# Swapping residues in a minibinder against a Streptomyces DUF2511 domain-containing protein

Target, the DUF2511 domain-containing protein: MRTTTPGAAVAAALLLALTTTACTEEEPENEPLPVSSRDFPDGQWPFTVDAGNLTCEEVSVGTALLLEVGGTTYVLNGPATILAEEMGWERMHLIWADDPADSRNKIPTTAVENYAKEHC

Starting binder: NDDEELDEDLSENELVEIREHGFNQFVEIFKKLAKELEKRGDPEALKLIKKTKKIIKKLKKKGVEDSDKDPEVQRLIRRLIRALRKLAKMAQ

The predicted pose of the binder on its target:
């Protein structure tokens, strides 16, 4: 009579199931995502800086989208903008590029926002 | 006190890029804050919620697509963002 095998096998399967669930690939939150102008088609990178780290933070008003450049964190969307003063984040206009086709407009952040949604 | 919300904490360029997409984000933020604060019943929060609803209604009626051509829309957007910051602080 094998009295120890059923219990050990079930326990091992449960541990493997837990580790397998932990290995389920969900978008990592709050992990920095390196990005640069080269990750985007010409004309879709909206910043005057060439590169930075995207982060997504769940906050009380939604998901804040942020770009970290050289120790400075810039807000990229509405939730981040609302909390920027309290969090010490800088306003996006400091790095927001004019549209070269029409200098009355800024290059939209839509491509960066969509990119972040795929990796947040 | 509302008239004191005319400061320049957002650049004119940022206001131009707050088009229908950015406006919709602010409306969704407002809905979340209002839902939470209405449960608490704070009279100051309820007053600010009513005021913010009026600002959003005016912006929906005028449209935000031409914000660079309409100083009233720019002023309303500034007032909206300032109201949302106050509501967010109250909701902490």
């Amino acid at each position: 009579m094998r009295t120890t095998t059923p219990g050990a096998a079930v326990a091992a399967a449960l541990l493997l199931a837990l580790t397998t669930t932990a290995c389920t690939e969900e978008e990592p939150e709050n992990e920095p995502l390196p990005v640069s102008s080269r990750d985007f088609p010409d004309g879709q990178w909206p910043f005057t800086v060439d590169a930075g780290n995207l982060t997504c933070e769940e906050v009380s008003v939604g998901t804040a989208l942020l770009l970290e450049v050289g120790g400075t964190t810039y807000v990229l969307n509405g939730p981040a903008t609302i909390l920027a003063e309290e969090m010490g984040w800088e306003r996006m206009h400091l790095i927001w590029a004019d549209d070269p086709a029409d200098s009355r407009n800024k290059i939209p952040t839509t491509a960066v926002e969509n990119y972040a949604k795929e990796h947040c | 006190n509302d008239d004191e919300e005319l400061d320049e904490d957002l650049s004119e360029n940022e206001l131009v890029e707050i088009r229908e997409h950015g406006f919709n984000q602010f409306v969704e933020i407002f809905k979340k804050l209002a839902k939470e604060l209405e449960k608490r019943g704070d009279p100051e929060a309820l007053k600010l919620i009513k005021k913010t609803k009026k600002i959003i209604k005016k912006l929906k009626k005028k449209g935000v697509e031409d914000s660079d051509k309409d100083p009233e829309v720019q002023r309303l957007i500034r007032r909206l963002i300032r109201a949302l910051r106050k509501l967010a602080k109250m909701a902490q």

All structures and outcomes here are computed predictions, and none has been checked at the bench.

## Step 1: Leu84Tyr

Leu84, in the binder's helix 4, rests against target Ile82. Tyrosine here brings a large predicted loss relative to the starting design, which remains the template (the best design so far). The variant cannot be placed reliably on the target, perhaps because a rigid, hydroxyl-bearing ring fits poorly where leucine meets isoleucine.

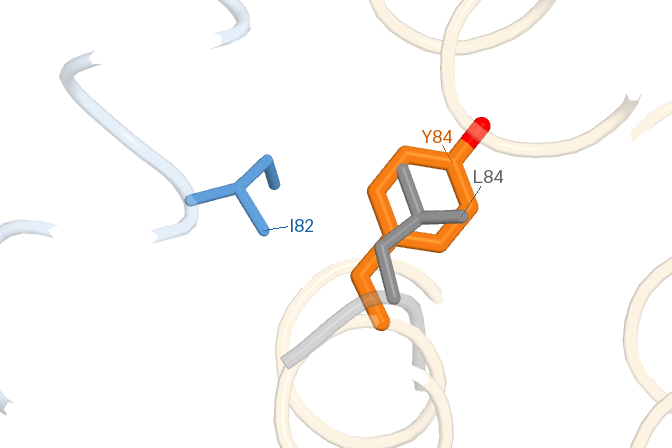
Leu84Tyr laid onto the template's pose beside target Ile82, with the old side chain gray, the new one orange and target residues blue. These views use one predicted model apiece and draw its polar contacts as dashes; the text counts only contacts that most of the models share.

## Step 2: Glu17Tyr

Binder loop residue Glu17 lies against target Trp96 and Lys106 and hydrogen-bonds to the latter's backbone. Tyrosine is predicted to be tolerated, with no real gain, so the template stands. The ring meets target Trp96 and Pro108 and bonds to the Thr109 backbone, but the binder shifts and its His21 loses a hydrogen bond to target Glu113. These changes may simply cancel.

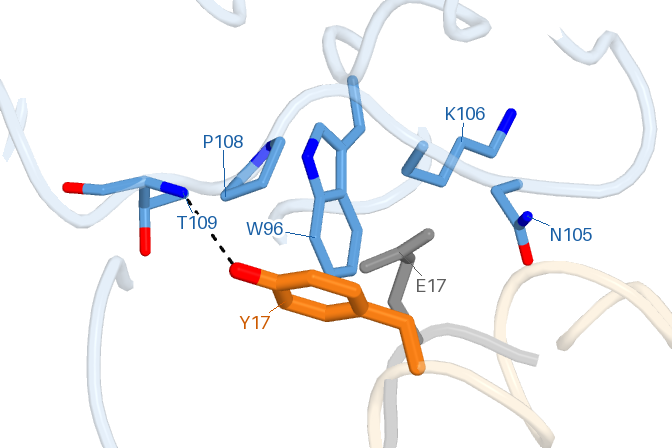
Glu17Tyr with target Trp96, Lys106, Pro108 and Thr109.

## Step 3: Lys89Arg

Lys89, in binder helix 4, has no lasting contact with the target. Computed binding is essentially unchanged, and the swap is dropped. Arginine keeps the charge and finds no steady partner either.

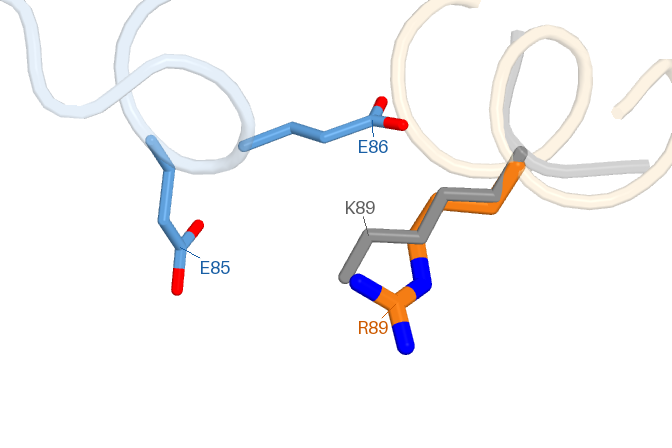
Lys89Arg with target Glu85 and Glu86.

## Step 4: Glu8Phe/Gln25Thr/Arg85Phe

Binder loop residue Glu8 grazes target Arg91, while Gln25 in helix 2 hydrogen-bonds to the target's Gly78 backbone. Binder Arg85, in helix 4, bonds to the target's Thr81 backbone and leans on Ile82. The trio underperforms in silico and is discarded. No dependable binding mode emerges. Losing two long hydrogen-bond donors could explain that, but no single swap can be blamed.

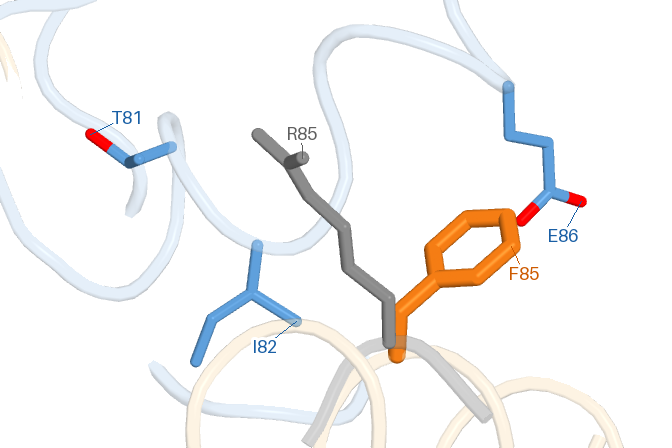
Arg85Phe with target Thr81, Ile82 and Glu86.

## Step 5: Leu84Trp

This swap replaces the binder leucine touching target Ile82 with the largest aromatic residue. Predicted affinity decreases sharply, so leucine stays. As with tyrosine, the binder's placement becomes uncertain, suggesting that the site cannot accommodate a broad, flat side chain.

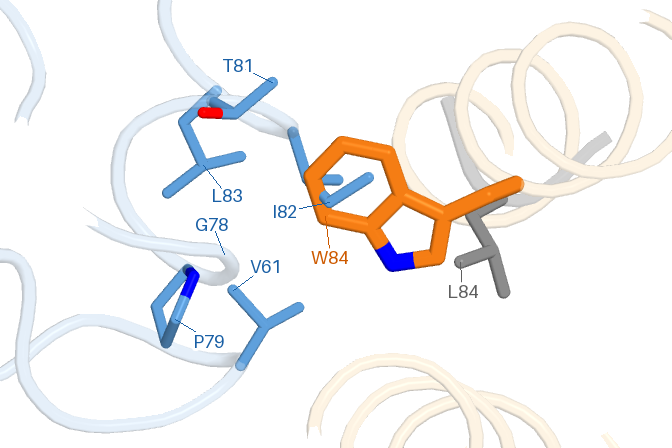
Leu84Trp laid onto the template's pose, with target Val61, Pro79, Ile82 and Leu83.

## Step 6: Leu33Ile

Leu33, in binder helix 2, touches target Val61. Moving to its isomer is predicted to be damaging, and the template is retained. There is no trustworthy complex to inspect, though branching closer to the backbone may suit the helix or its packing less well.

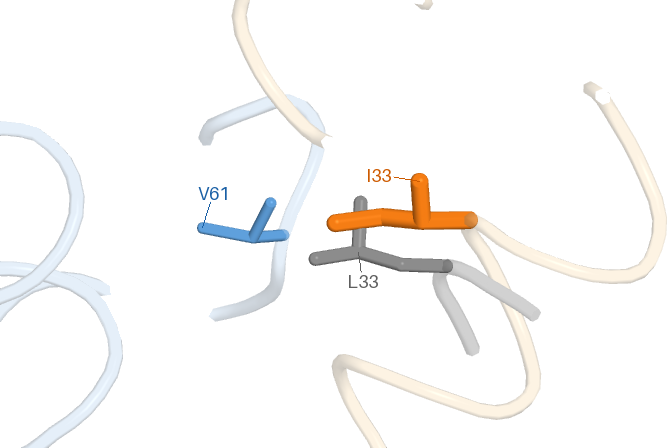
Leu33Ile with target Val61.

## Step 7: Gly22Ile

Gly22, in binder helix 2, has no side chain and no steady target contact. Isoleucine gives a large predicted gain, and this variant becomes the template.

Ile22 settles against target Asn77 and the binder repositions. Its Leu15, Arg19 and Phe26 pick up target His93, Trp96 and Thr81, respectively. In exchange, binder Glu14, Ile29 and Leu33 give up their packing with target His93, Gly78 and Val61. Isoleucine probably fills empty space at the interface, and replacing flexible glycine may also steady the helix.

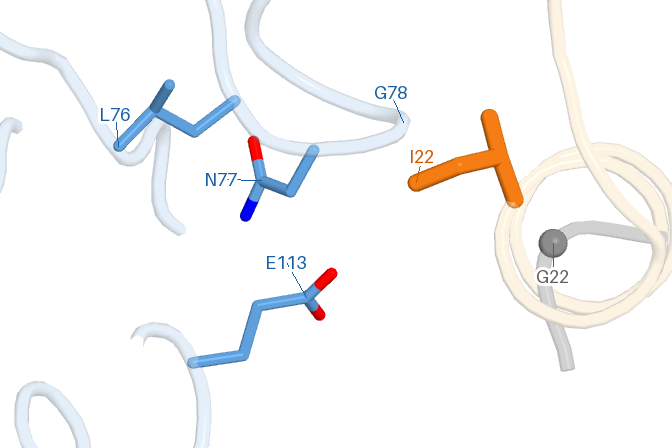
Gly22Ile with target Leu76, Asn77, Gly78 and Glu113.

## Step 8: Glu14Lys/Leu15Pro/Arg85Ala

In the binder's loop, Glu14 now only brushes target Arg91, and Leu15 contacts target His93 through both packing and a backbone hydrogen bond. Binder Arg85 forms a salt bridge with target Glu85. The combination is predicted to be neutral and is not adopted.

Lys14 makes a salt bridge with target Glu90, while Ala85 loses the old one and hardly reaches target Ile82. Pro15, which has no backbone NH, keeps only the packing with His93. Binder Ile81 also moves from target Ile82 to Thr81. The new ion pair may offset the losses.

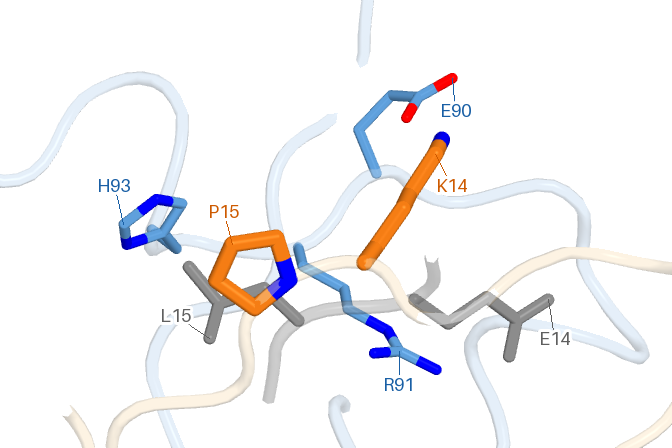
Glu14Lys/Leu15Pro with target Glu90, Arg91 and His93.

## Step 9: Glu14Met/Glu17Arg/Leu84Arg

Binder Glu14 skims target Arg91, Glu17 sits against target Trp96, and Leu84 against target Ile82. Computed binding goes down steeply, leaving the template as it is. The modelled complex is too uncertain to read. Burying arginine against Ile82 is a plausible cause, given the earlier swaps at 84, but the other two changes could contribute.

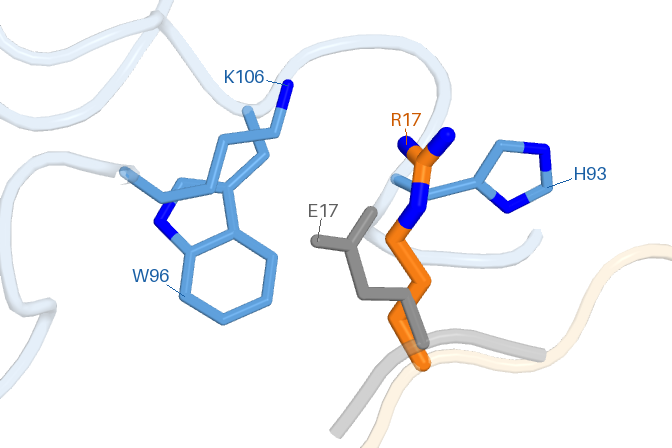
Glu17Arg laid onto the template's pose, with target His93, Trp96 and Lys106.

## Step 10: Arg19Asp

Binder loop residue Arg19 lies against target Trp96. Reversing its charge is predicted to be advantageous, and Asp19 enters the template. Aspartate keeps the Trp96 contact, binder His21 gains packing with target Glu113, and binder Ile22 leaves target Asn77. A negative charge may be more comfortable near target Lys106, although no salt bridge appears.

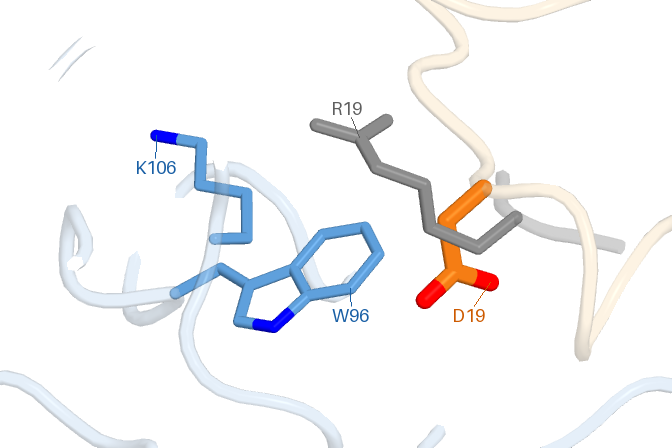
Arg19Asp with target Trp96 and Lys106.

## Step 11: Ile81Gln

Ile81, in binder helix 4, makes a hydrophobic contact with target Ile82. Glutamine produces a predicted loss and is rejected. It hydrogen-bonds to the target's Thr81 backbone instead, which apparently does not repay the lost nonpolar packing.

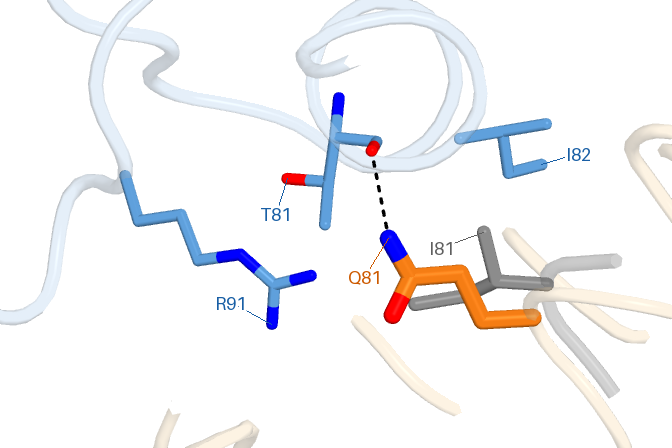
Ile81Gln with target Thr81, Ile82 and Arg91.

## Step 12: Leu84Lys

Here the binder leucine beside target Ile82 becomes a flexible, charged residue. The variant badly underperforms the template in silico and is set aside. Again, no reliable binding mode is found. Together with the aromatic swaps, this suggests that position 84 needs both the size and the hydrophobicity of leucine.

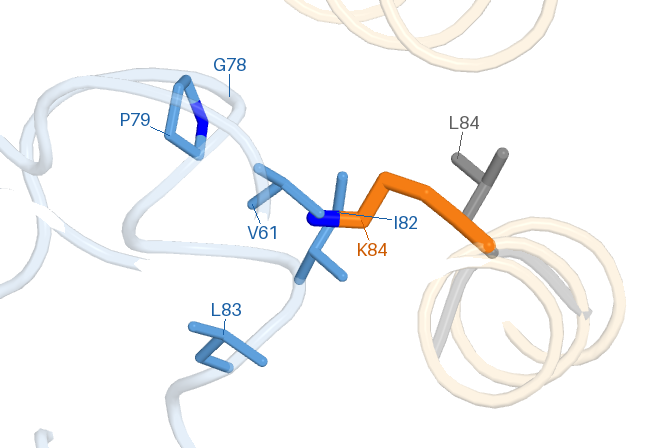
Leu84Lys laid onto the template's pose, with target Val61, Pro79, Ile82 and Leu83.

## Step 13: Gln25Asn

Binder Gln25 nestles against target Gly78 and hydrogen-bonds to its backbone. Shortening it by one methylene is predicted to be severely damaging, so glutamine stays. Asn25 keeps both interactions and even adds target Pro79, so the contacts do not explain the drop. The shorter amide might make the same bond only with strain.

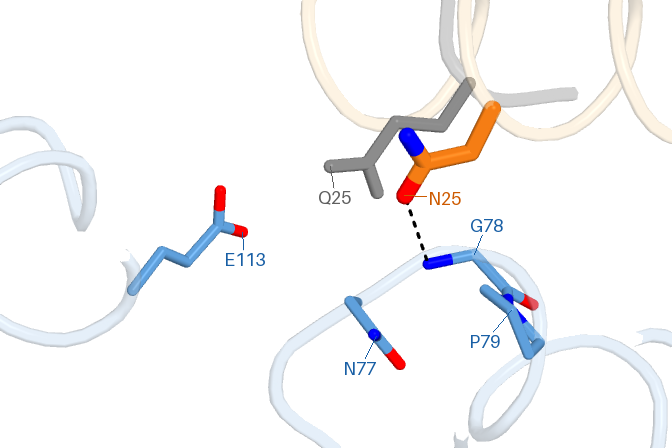
Gln25Asn with target Gly78, Pro79 and Glu113.

## Step 14: Ile77Val

Ile77, in binder helix 4, makes no persistent target contact. Predicted affinity holds about level, and the template is unchanged. Valine also stays clear of the target, so the missing methylene probably matters little.

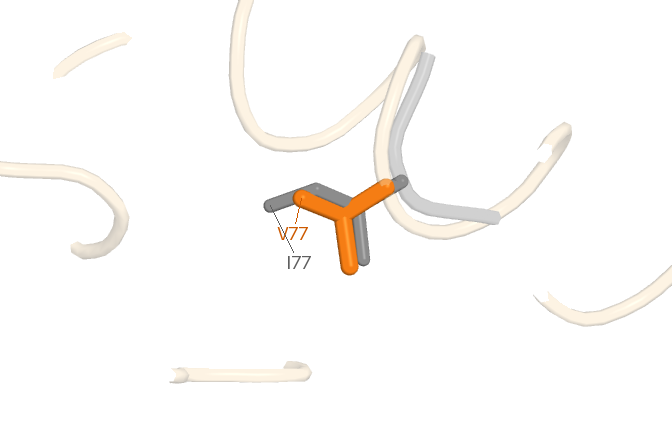
Ile77Val, with no target residue close enough to be drawn.

## Step 15: Glu14Val/Leu15Ile/Val73Ile

Binder Glu14 now rests on target Arg91, close to the like charge of target Glu90. Leu15 still has its packing and backbone bond with target His93, and Val73 in binder helix 4 has no steady target partner. Computed binding goes up, and all three swaps join the template.

Val14 keeps the Arg91 contact without the charge clash, Ile15 retains only the packing with His93, and Ile73 stays off the target. Binder Glu17 and Asp68 both gain contact with His93, Glu17 adding a hydrogen bond. Less repulsion and a better-enclosed histidine are plausible reasons, but the credit cannot be divided among the swaps.

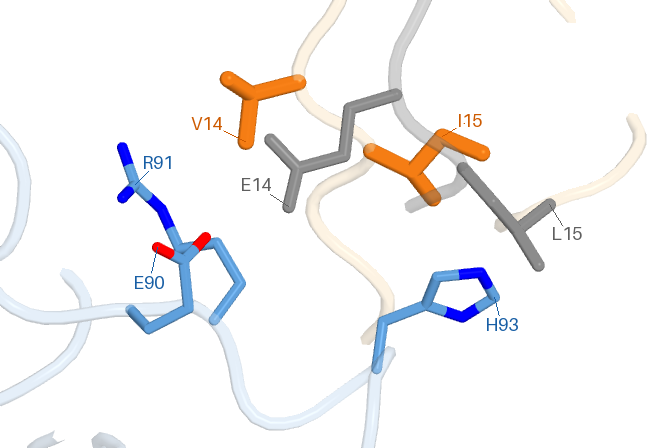
Glu14Val/Leu15Ile with target Glu90, Arg91 and His93.

## Step 16: Asp19Ser

Binder Asp19 sits against target Trp96. Serine leads to a large predicted loss, so aspartate is kept. Ser19 scarcely reaches the tryptophan, while binder Ile22 loses its own Trp96 contact and binder Asp68 leaves target His93. Since aspartate also beats arginine, this position seems to favor a negative charge combined with enough bulk to meet the ring.

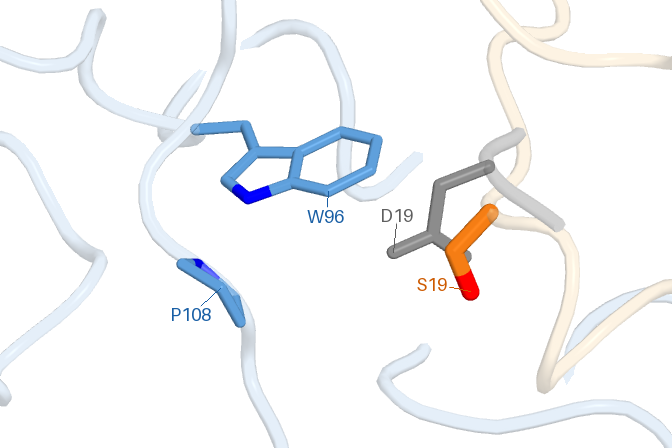
Asp19Ser with target Trp96 and Pro108.

## What the predictions favor

The best design is the template from step 15, carrying Glu14Val/Leu15Ile/Arg19Asp/Gly22Ile/Val73Ile. It far outperforms the starting binder in silico, with a confidently modelled interface.

Final sequence: NDDEELDEDLSENVIVEIDEHIFNQFVEIFKKLAKELEKRGDPEALKLIKKTKKIIKKLKKKGVEDSDKDPEIQRLIRRLIRALRKLAKMAQ

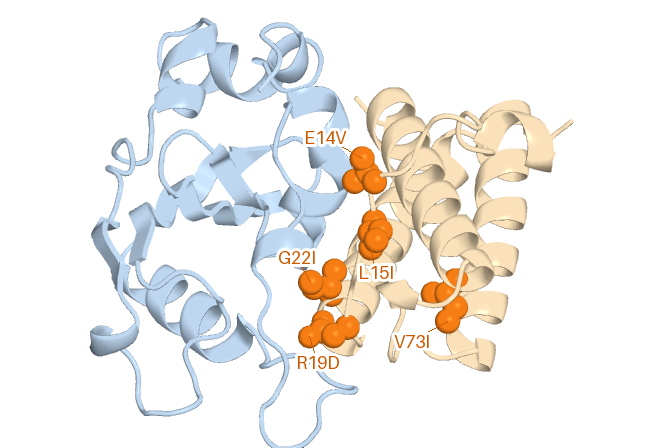
The final complex, with the target pale blue, the binder pale orange and side chains that differ from the start as orange spheres.

The predictions favor nonpolar cover for the target's helical patch around Pro79 and Ile82. Binder Phe26, Ile29, Ile81 and Leu84 all meet Ile82, with aliphatic side chains preferred at 81 and 84. Binder Arg85 adds a salt bridge to target Glu85. Along helix 2, binder Gln25 hydrogen-bonds to the target's Gly78 backbone and Glu113, and binder His21 also engages Glu113.

Around target Arg91, His93, Trp96 and Lys106, the models favor a mix of branched hydrophobic and acidic residues. Binder Val14 and Ile15, introduced together, cover Arg91 and His93. Binder Glu17 bonds to His93 and pairs with Lys106, though tyrosine is tolerated there in the starting design. Binder Asp19 and Ile22 both lie against Trp96, and Asp66 and Asp68 touch target Arg104 and His93.

In the binder, the predictions argue against aromatic or positively charged residues at 84, glutamine at 81, a shorter amide at 25, glycine at 22, serine or arginine at 19, and isoleucine at 33. Conservative swaps at 77 and 89, which have no steady target contact, make little predicted difference.